Scientist: The target is Activator of Hsp90 ATPase homologue 1/2-like C-terminal domain-containing protein, from Bacteroidota.

Target sequence: MPNIHHFILIGSSKEKVFDALSSQSGLSAWWTPHTKTSSELGSIARFSFGPEYFKDMKITKLRPFEEVQWQCIAGAQEWIGTTITFQLISGNKEVLRKMHPEIEGQIEQLVYDSGTLLMFHHEGWSSYSPMFAECNYTWGQFLRSLKLLCETGKGKPWPHQHRI

Starting minibinder: MKYKEKAEKNPEERNRRLNKYAYERMGDGAALVFQDPELPVEVKIYIAKNFVGVTDEELDEIVE

All structures and outcomes here are computed predictions, not laboratory measurements.

What does G29L/T55S do? Binder G29, in helix 3, only grazes target H6 and G140, and loop residue T55 makes no lasting contact.

Colleague: Predicted binding is stronger, and this becomes the working design. L29 rests against target Y137, G140, Q141 and R144, while binder L32 gains contacts with target G140 and R144 and a backbone hydrogen bond to H6. Leucine probably fills space beside the target's glycine, though its effect isn't separated from that of S55, which stays off the interface.

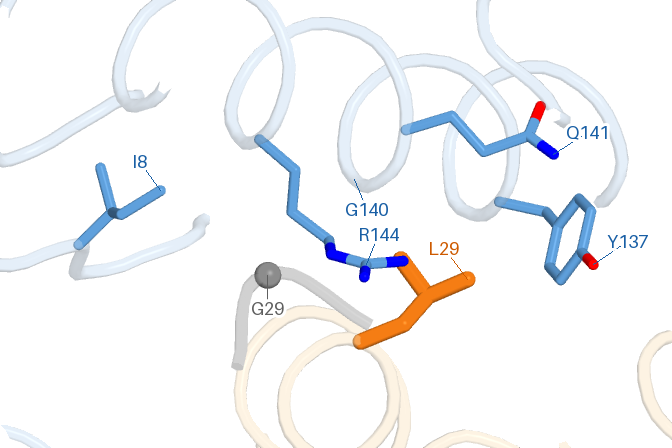
G29L near target Y137, G140, Q141 and R144, with the old residue gray, the new one orange and the target blue. The close-ups each come from a single predicted structure, whose polar contacts are dashed; the text follows the consensus of the predictions, so the two can differ.

Scientist: And L32S/F51L? Binder L32 touches target H6, I8, G140 and R144, and F51, in helix 4, lies against target E134 and Y137.

Colleague: That is a large predicted loss. S32 hydrogen-bonds to target H6 but gives up the other three partners, whereas L51 keeps both of its own. Lost nonpolar coverage at position 32 is a likely contributor.

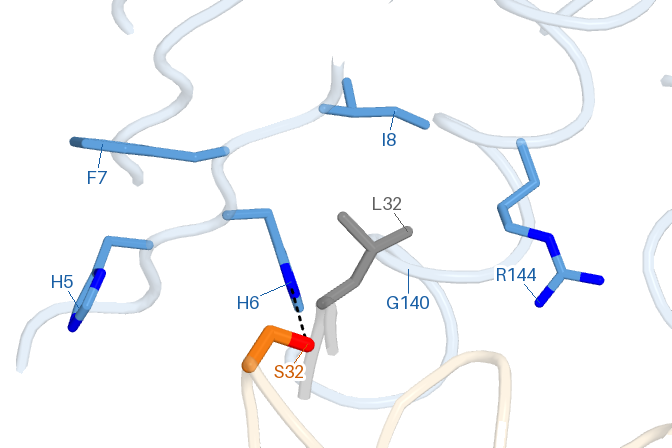
L32S beside target H6, I8, G140 and R144.

Scientist: What about V43M/F51K? In binder helix 4, V43 meets target Y128 and F132, and F51 meets target E134 and Y137.

Colleague: It is predicted to bind much worse. M43 trades target F132 for A133, and K51 retains only target Y137. Flexible chains, one of them charged, may cover this aromatic surface poorly.

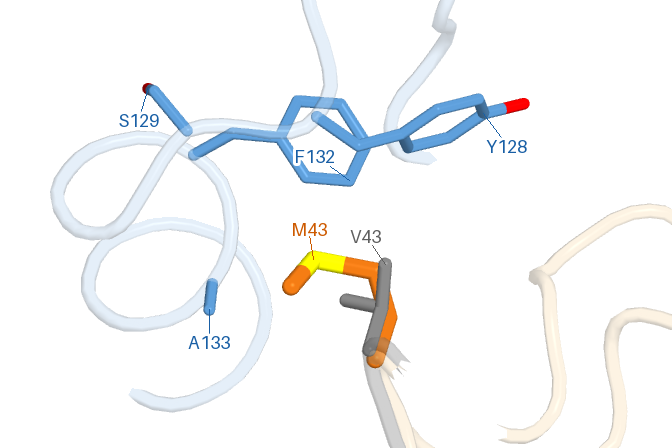
V43M with target Y128, F132 and A133.

Scientist: How does D28S/E38T fare? Binder D28, in helix 3, hydrogen-bonds to target Q109, and loop residue E38 brushes target H5 and Y128.

Colleague: Predicted binding is greatly reduced. The Q109 bond disappears, S28 and T38 make only glancing contacts, and binder L32 loses target G140 and R144. The aspartate may help hold helix 3 in place.

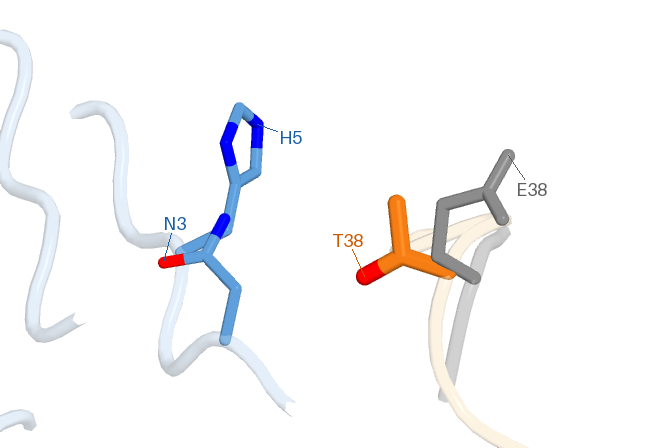
E38T near target N3 and H5.

Scientist: Take L29P/D36S. Binder L29 covers target Y137, G140, Q141 and R144, and D36, in the loop, touches target H5.

Colleague: This is expected to be a weaker binder. S36 still reaches target H5, but P29 keeps only target Q141, and binder M26 loses target Y137. Proline probably lacks leucine's reach and may alter the helix locally.

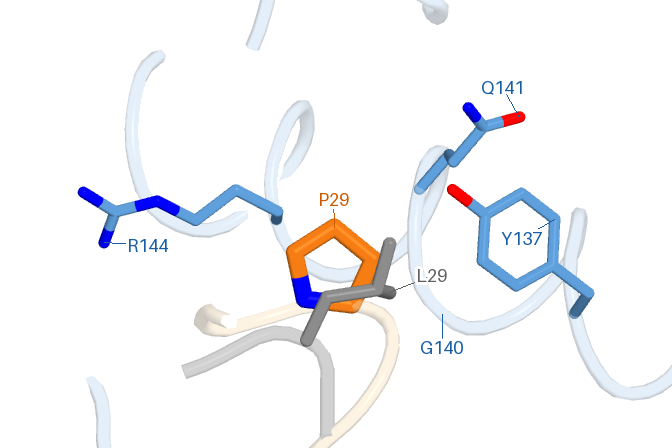
L29P facing target Y137, G140, Q141 and R144.

Scientist: What happens with L32F/I47T? Binder L32 spans target H6, I8, G140 and R144, while I47, in helix 4, sits on target A133, N136 and Y137.

Colleague: Predicted binding is much weaker. F32 preserves leucine's partners, but T47 holds only target Y137. That suggests a small polar side chain suits position 47 poorly, although neither change is isolated.

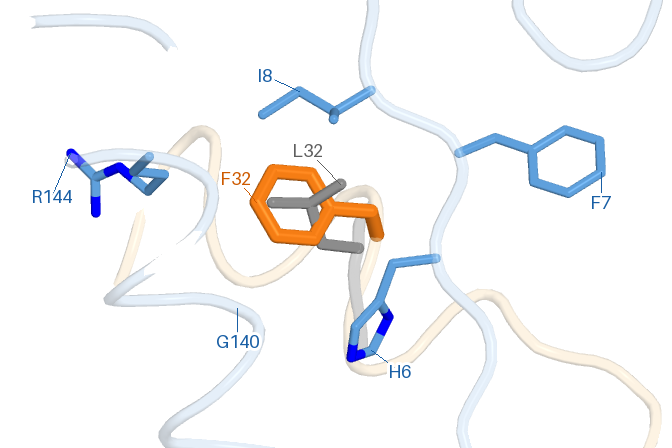
L32F among target H6, I8, G140 and R144.

Scientist: And E38N/P40K, in the binder loop? E38 skims target H5 and Y128, and P40 leans on that same tyrosine.

Colleague: The predicted loss is large. N38 has no stable partner, K40 still meets target Y128, and binder L32 loses its packing against target H6. Proline's rigidity may help shape the loop, or the shift toward positive charge may be unfavorable.

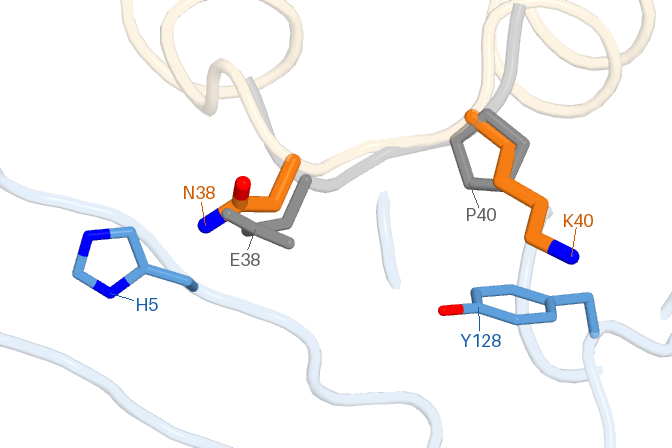
P40K and E38N with target H5 and Y128.

Scientist: What of L32N/E38H? Binder L32 contacts target H6, I8, G140 and R144, while E38 hardly reaches target H5 and Y128.

Colleague: The design is expected to be a far weaker binder. N32 hydrogen-bonds to the backbone of target F7, and the H38 backbone bonds to target Y128, yet position 32 loses target I8, G140 and R144. As with serine, a polar bond seems a poor replacement for hydrophobic bulk.

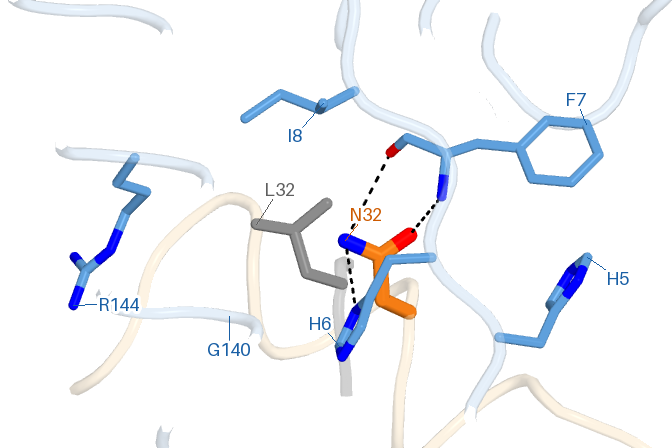
L32N beside target H6, F7, I8, G140 and R144.

Scientist: How about A22L/A31K? These binder alanines, in helices 2 and 3, have no consistent target contact.

Colleague: Predicted binding is improved, so both changes join the working design. Neither new side chain steadily engages the target. Elsewhere, binder V33 gains target Y137 and a backbone hydrogen bond to N136, and binder Q35 bonds to the backbone of target F7. The helices may settle differently, making the benefit indirect.

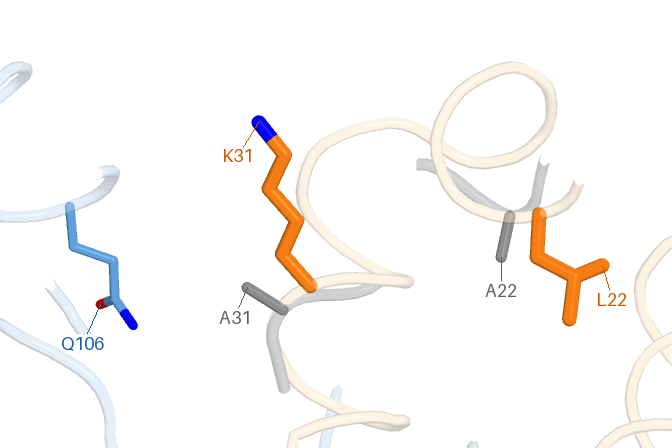
A31K and A22L, with target Q106.

Scientist: Then V33K/F51V? Binder V33, in helix 3, touches target H6 and Y137 and bonds to N136, and F51 rests on target E134 and Y137.

Colleague: It is predicted to bind far worse. No reliable bound arrangement emerges, so the new contacts are unknown. Burying a charge while shrinking an aromatic side chain could disrupt the packing around target Y137.

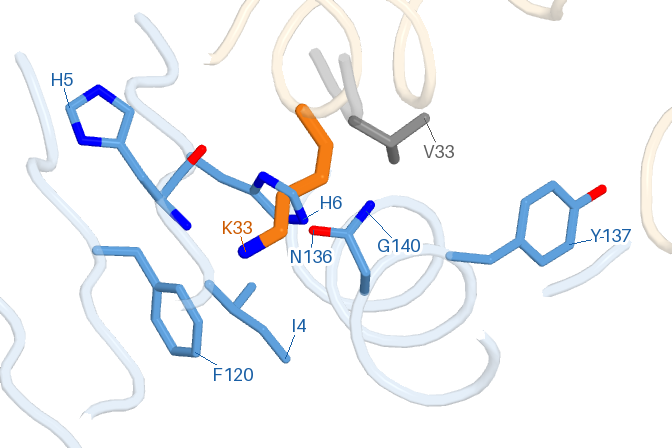
V33K overlaid on the earlier design's pose, near target H6, N136 and Y137.

Scientist: What does K6L/R14L do? Neither binder residue, in helices 1 and 2 respectively, keeps contact with the target.

Colleague: It gives a predicted gain and is carried forward. Both leucines also stay off the interface, so the contacts don't explain it.

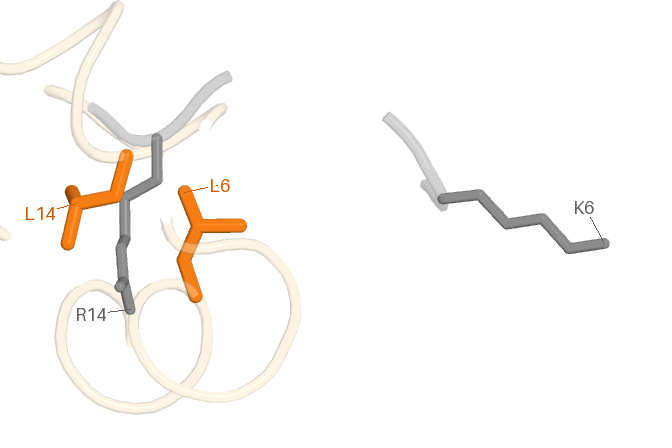
K6L and R14L, with the old binder overlaid on the new pose.

Scientist: And N15S/A30G? Binder N15, in helix 2, and A30, in helix 3, also lack regular target partners.

Colleague: This is expected to be a stronger binder, and it becomes the working design. Neither S15 nor G30 gains a partner, leaving the cause unclear.

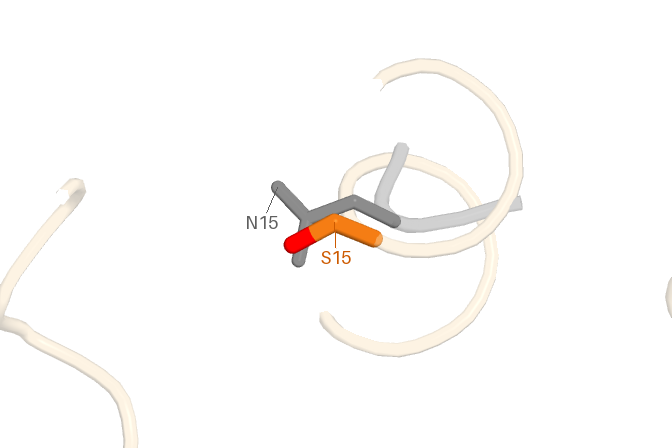
N15S, with no target residue close enough to draw.

Scientist: Consider V33N/D36H. Binder V33 lies against target Y137 and bonds through its backbone to N136, while D36 touches target H5.

Colleague: Predicted binding is reduced. H36 keeps target H5, but N33 loses both of valine's interactions and meets target H6 instead. A nonpolar side chain probably fits better beside the tyrosine ring.

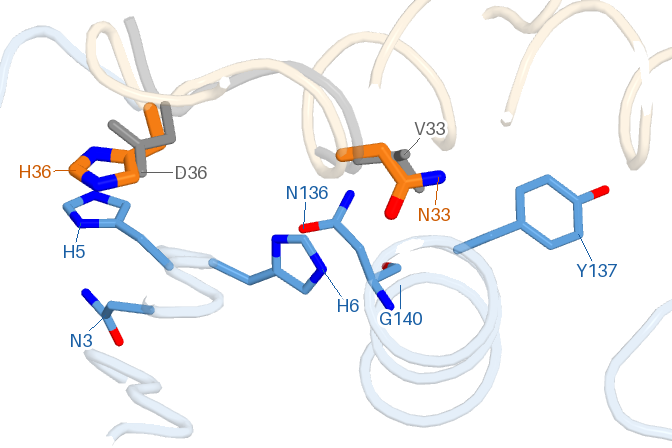
V33N and D36H near target H5, H6, N136 and Y137.

Scientist: What about Y46R/I47L, in binder helix 4? Y46 covers target P130 and A133, and I47 covers target A133, N136 and Y137.

Colleague: That brings a large predicted loss. R46 keeps tyrosine's partners and adds a hydrogen bond to the backbone of target Y128, while L47 loses target N136. The missing ring, added charge or altered branching could matter, but the contacts don't settle which.

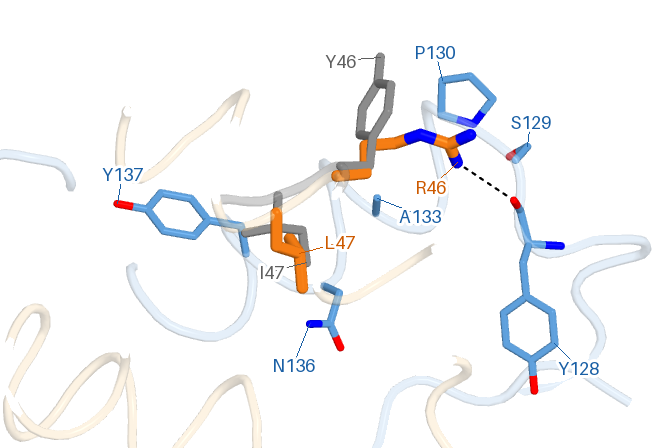
I47L and Y46R with target Y128, P130, A133, N136 and Y137.

Scientist: How does L32F/F51M compare? Binder L32 still meets target H6, I8, G140 and R144, and F51 meets target E134 and Y137.

Colleague: Predicted binding is essentially unchanged, and the working design stays. F32 keeps all but target R144, and M51 keeps both partners. Both sites appear to accept another large hydrophobic residue, which points toward threonine as the problem in L32F/I47T, though the background differs.

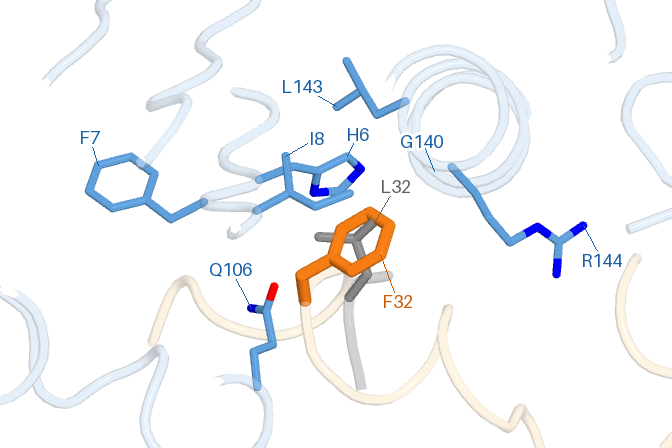
L32F near target H6, I8, G140, L143 and R144.

Scientist: And V43P/I47V? Binder V43 contacts target Y128, F132 and A133, and I47 contacts target A133, N136 and Y137.

Colleague: Predicted binding is about the same, so these changes aren't kept. P43 retains all three partners, and V47 loses target N136. That contact therefore seems dispensable, and a nonpolar, beta-branched shape at position 47 may matter more.

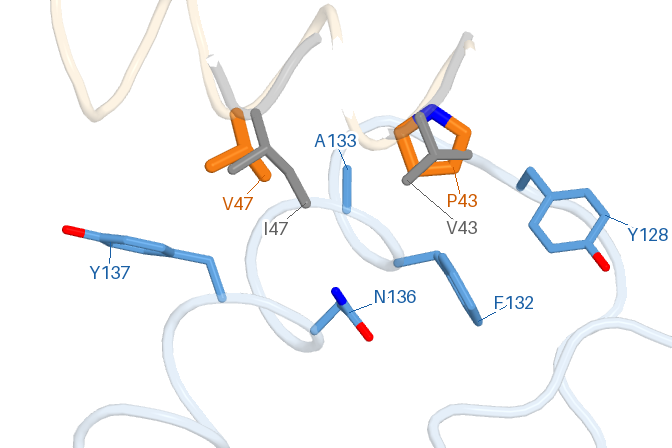
V43P and I47V beside target Y128, F132, A133, N136 and Y137.

Scientist: Which design comes out best overall?

Colleague: The one carrying K6L/R14L/N15S/A22L/G29L/A30G/A31K/T55S, which is predicted to bind far better than the start. Of its changed residues, only L29 consistently touches the target.

Final sequence: MKYKELAEKNPEELSRRLNKYLYERMGDLGKLVFQDPELPVEVKIYIAKNFVGVSDEELDEIVE

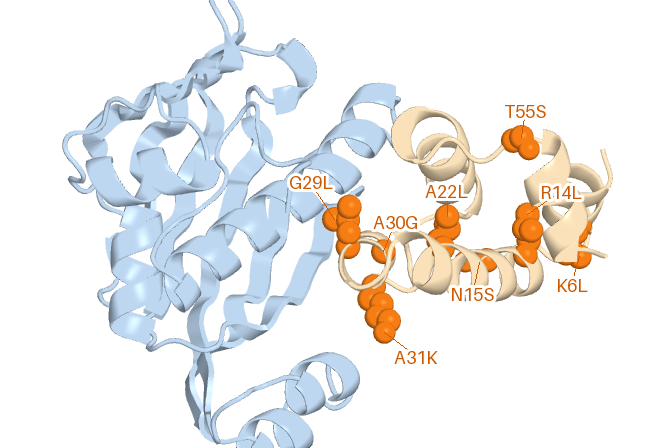
The final complex, with the target pale blue, the binder pale orange and the side chains that differ from the start as orange spheres.

Scientist: So what does this target want from a binder?

Colleague: The predictions favor hydrophobic coverage of the target helix from P130 to R144, especially Y137, which binder M26, L29, V33, I47 and F51 surround. On the binder, they favor leucine at 29, a large nonpolar residue at 32 reaching across to target H6 and I8, valine at 33, isoleucine or valine at 47, and phenylalanine or methionine at 51. Binder L39, P40, a compact residue at 43 and Y46 cover the target patch from Y128 to A133. Polar side chains suit binder positions 28 and 35, where they hydrogen-bond to target Q109 and the F7 backbone.

The predictions disfavor designs with polar or charged replacements at binder 32, 33, 47 or 51, proline at 29, or arginine at 46. Every design replacing binder E38 also has much weaker predicted binding, despite its faint contacts, while changes outside the interface can help. Because all changes come in pairs, these preferences for single positions remain inferences.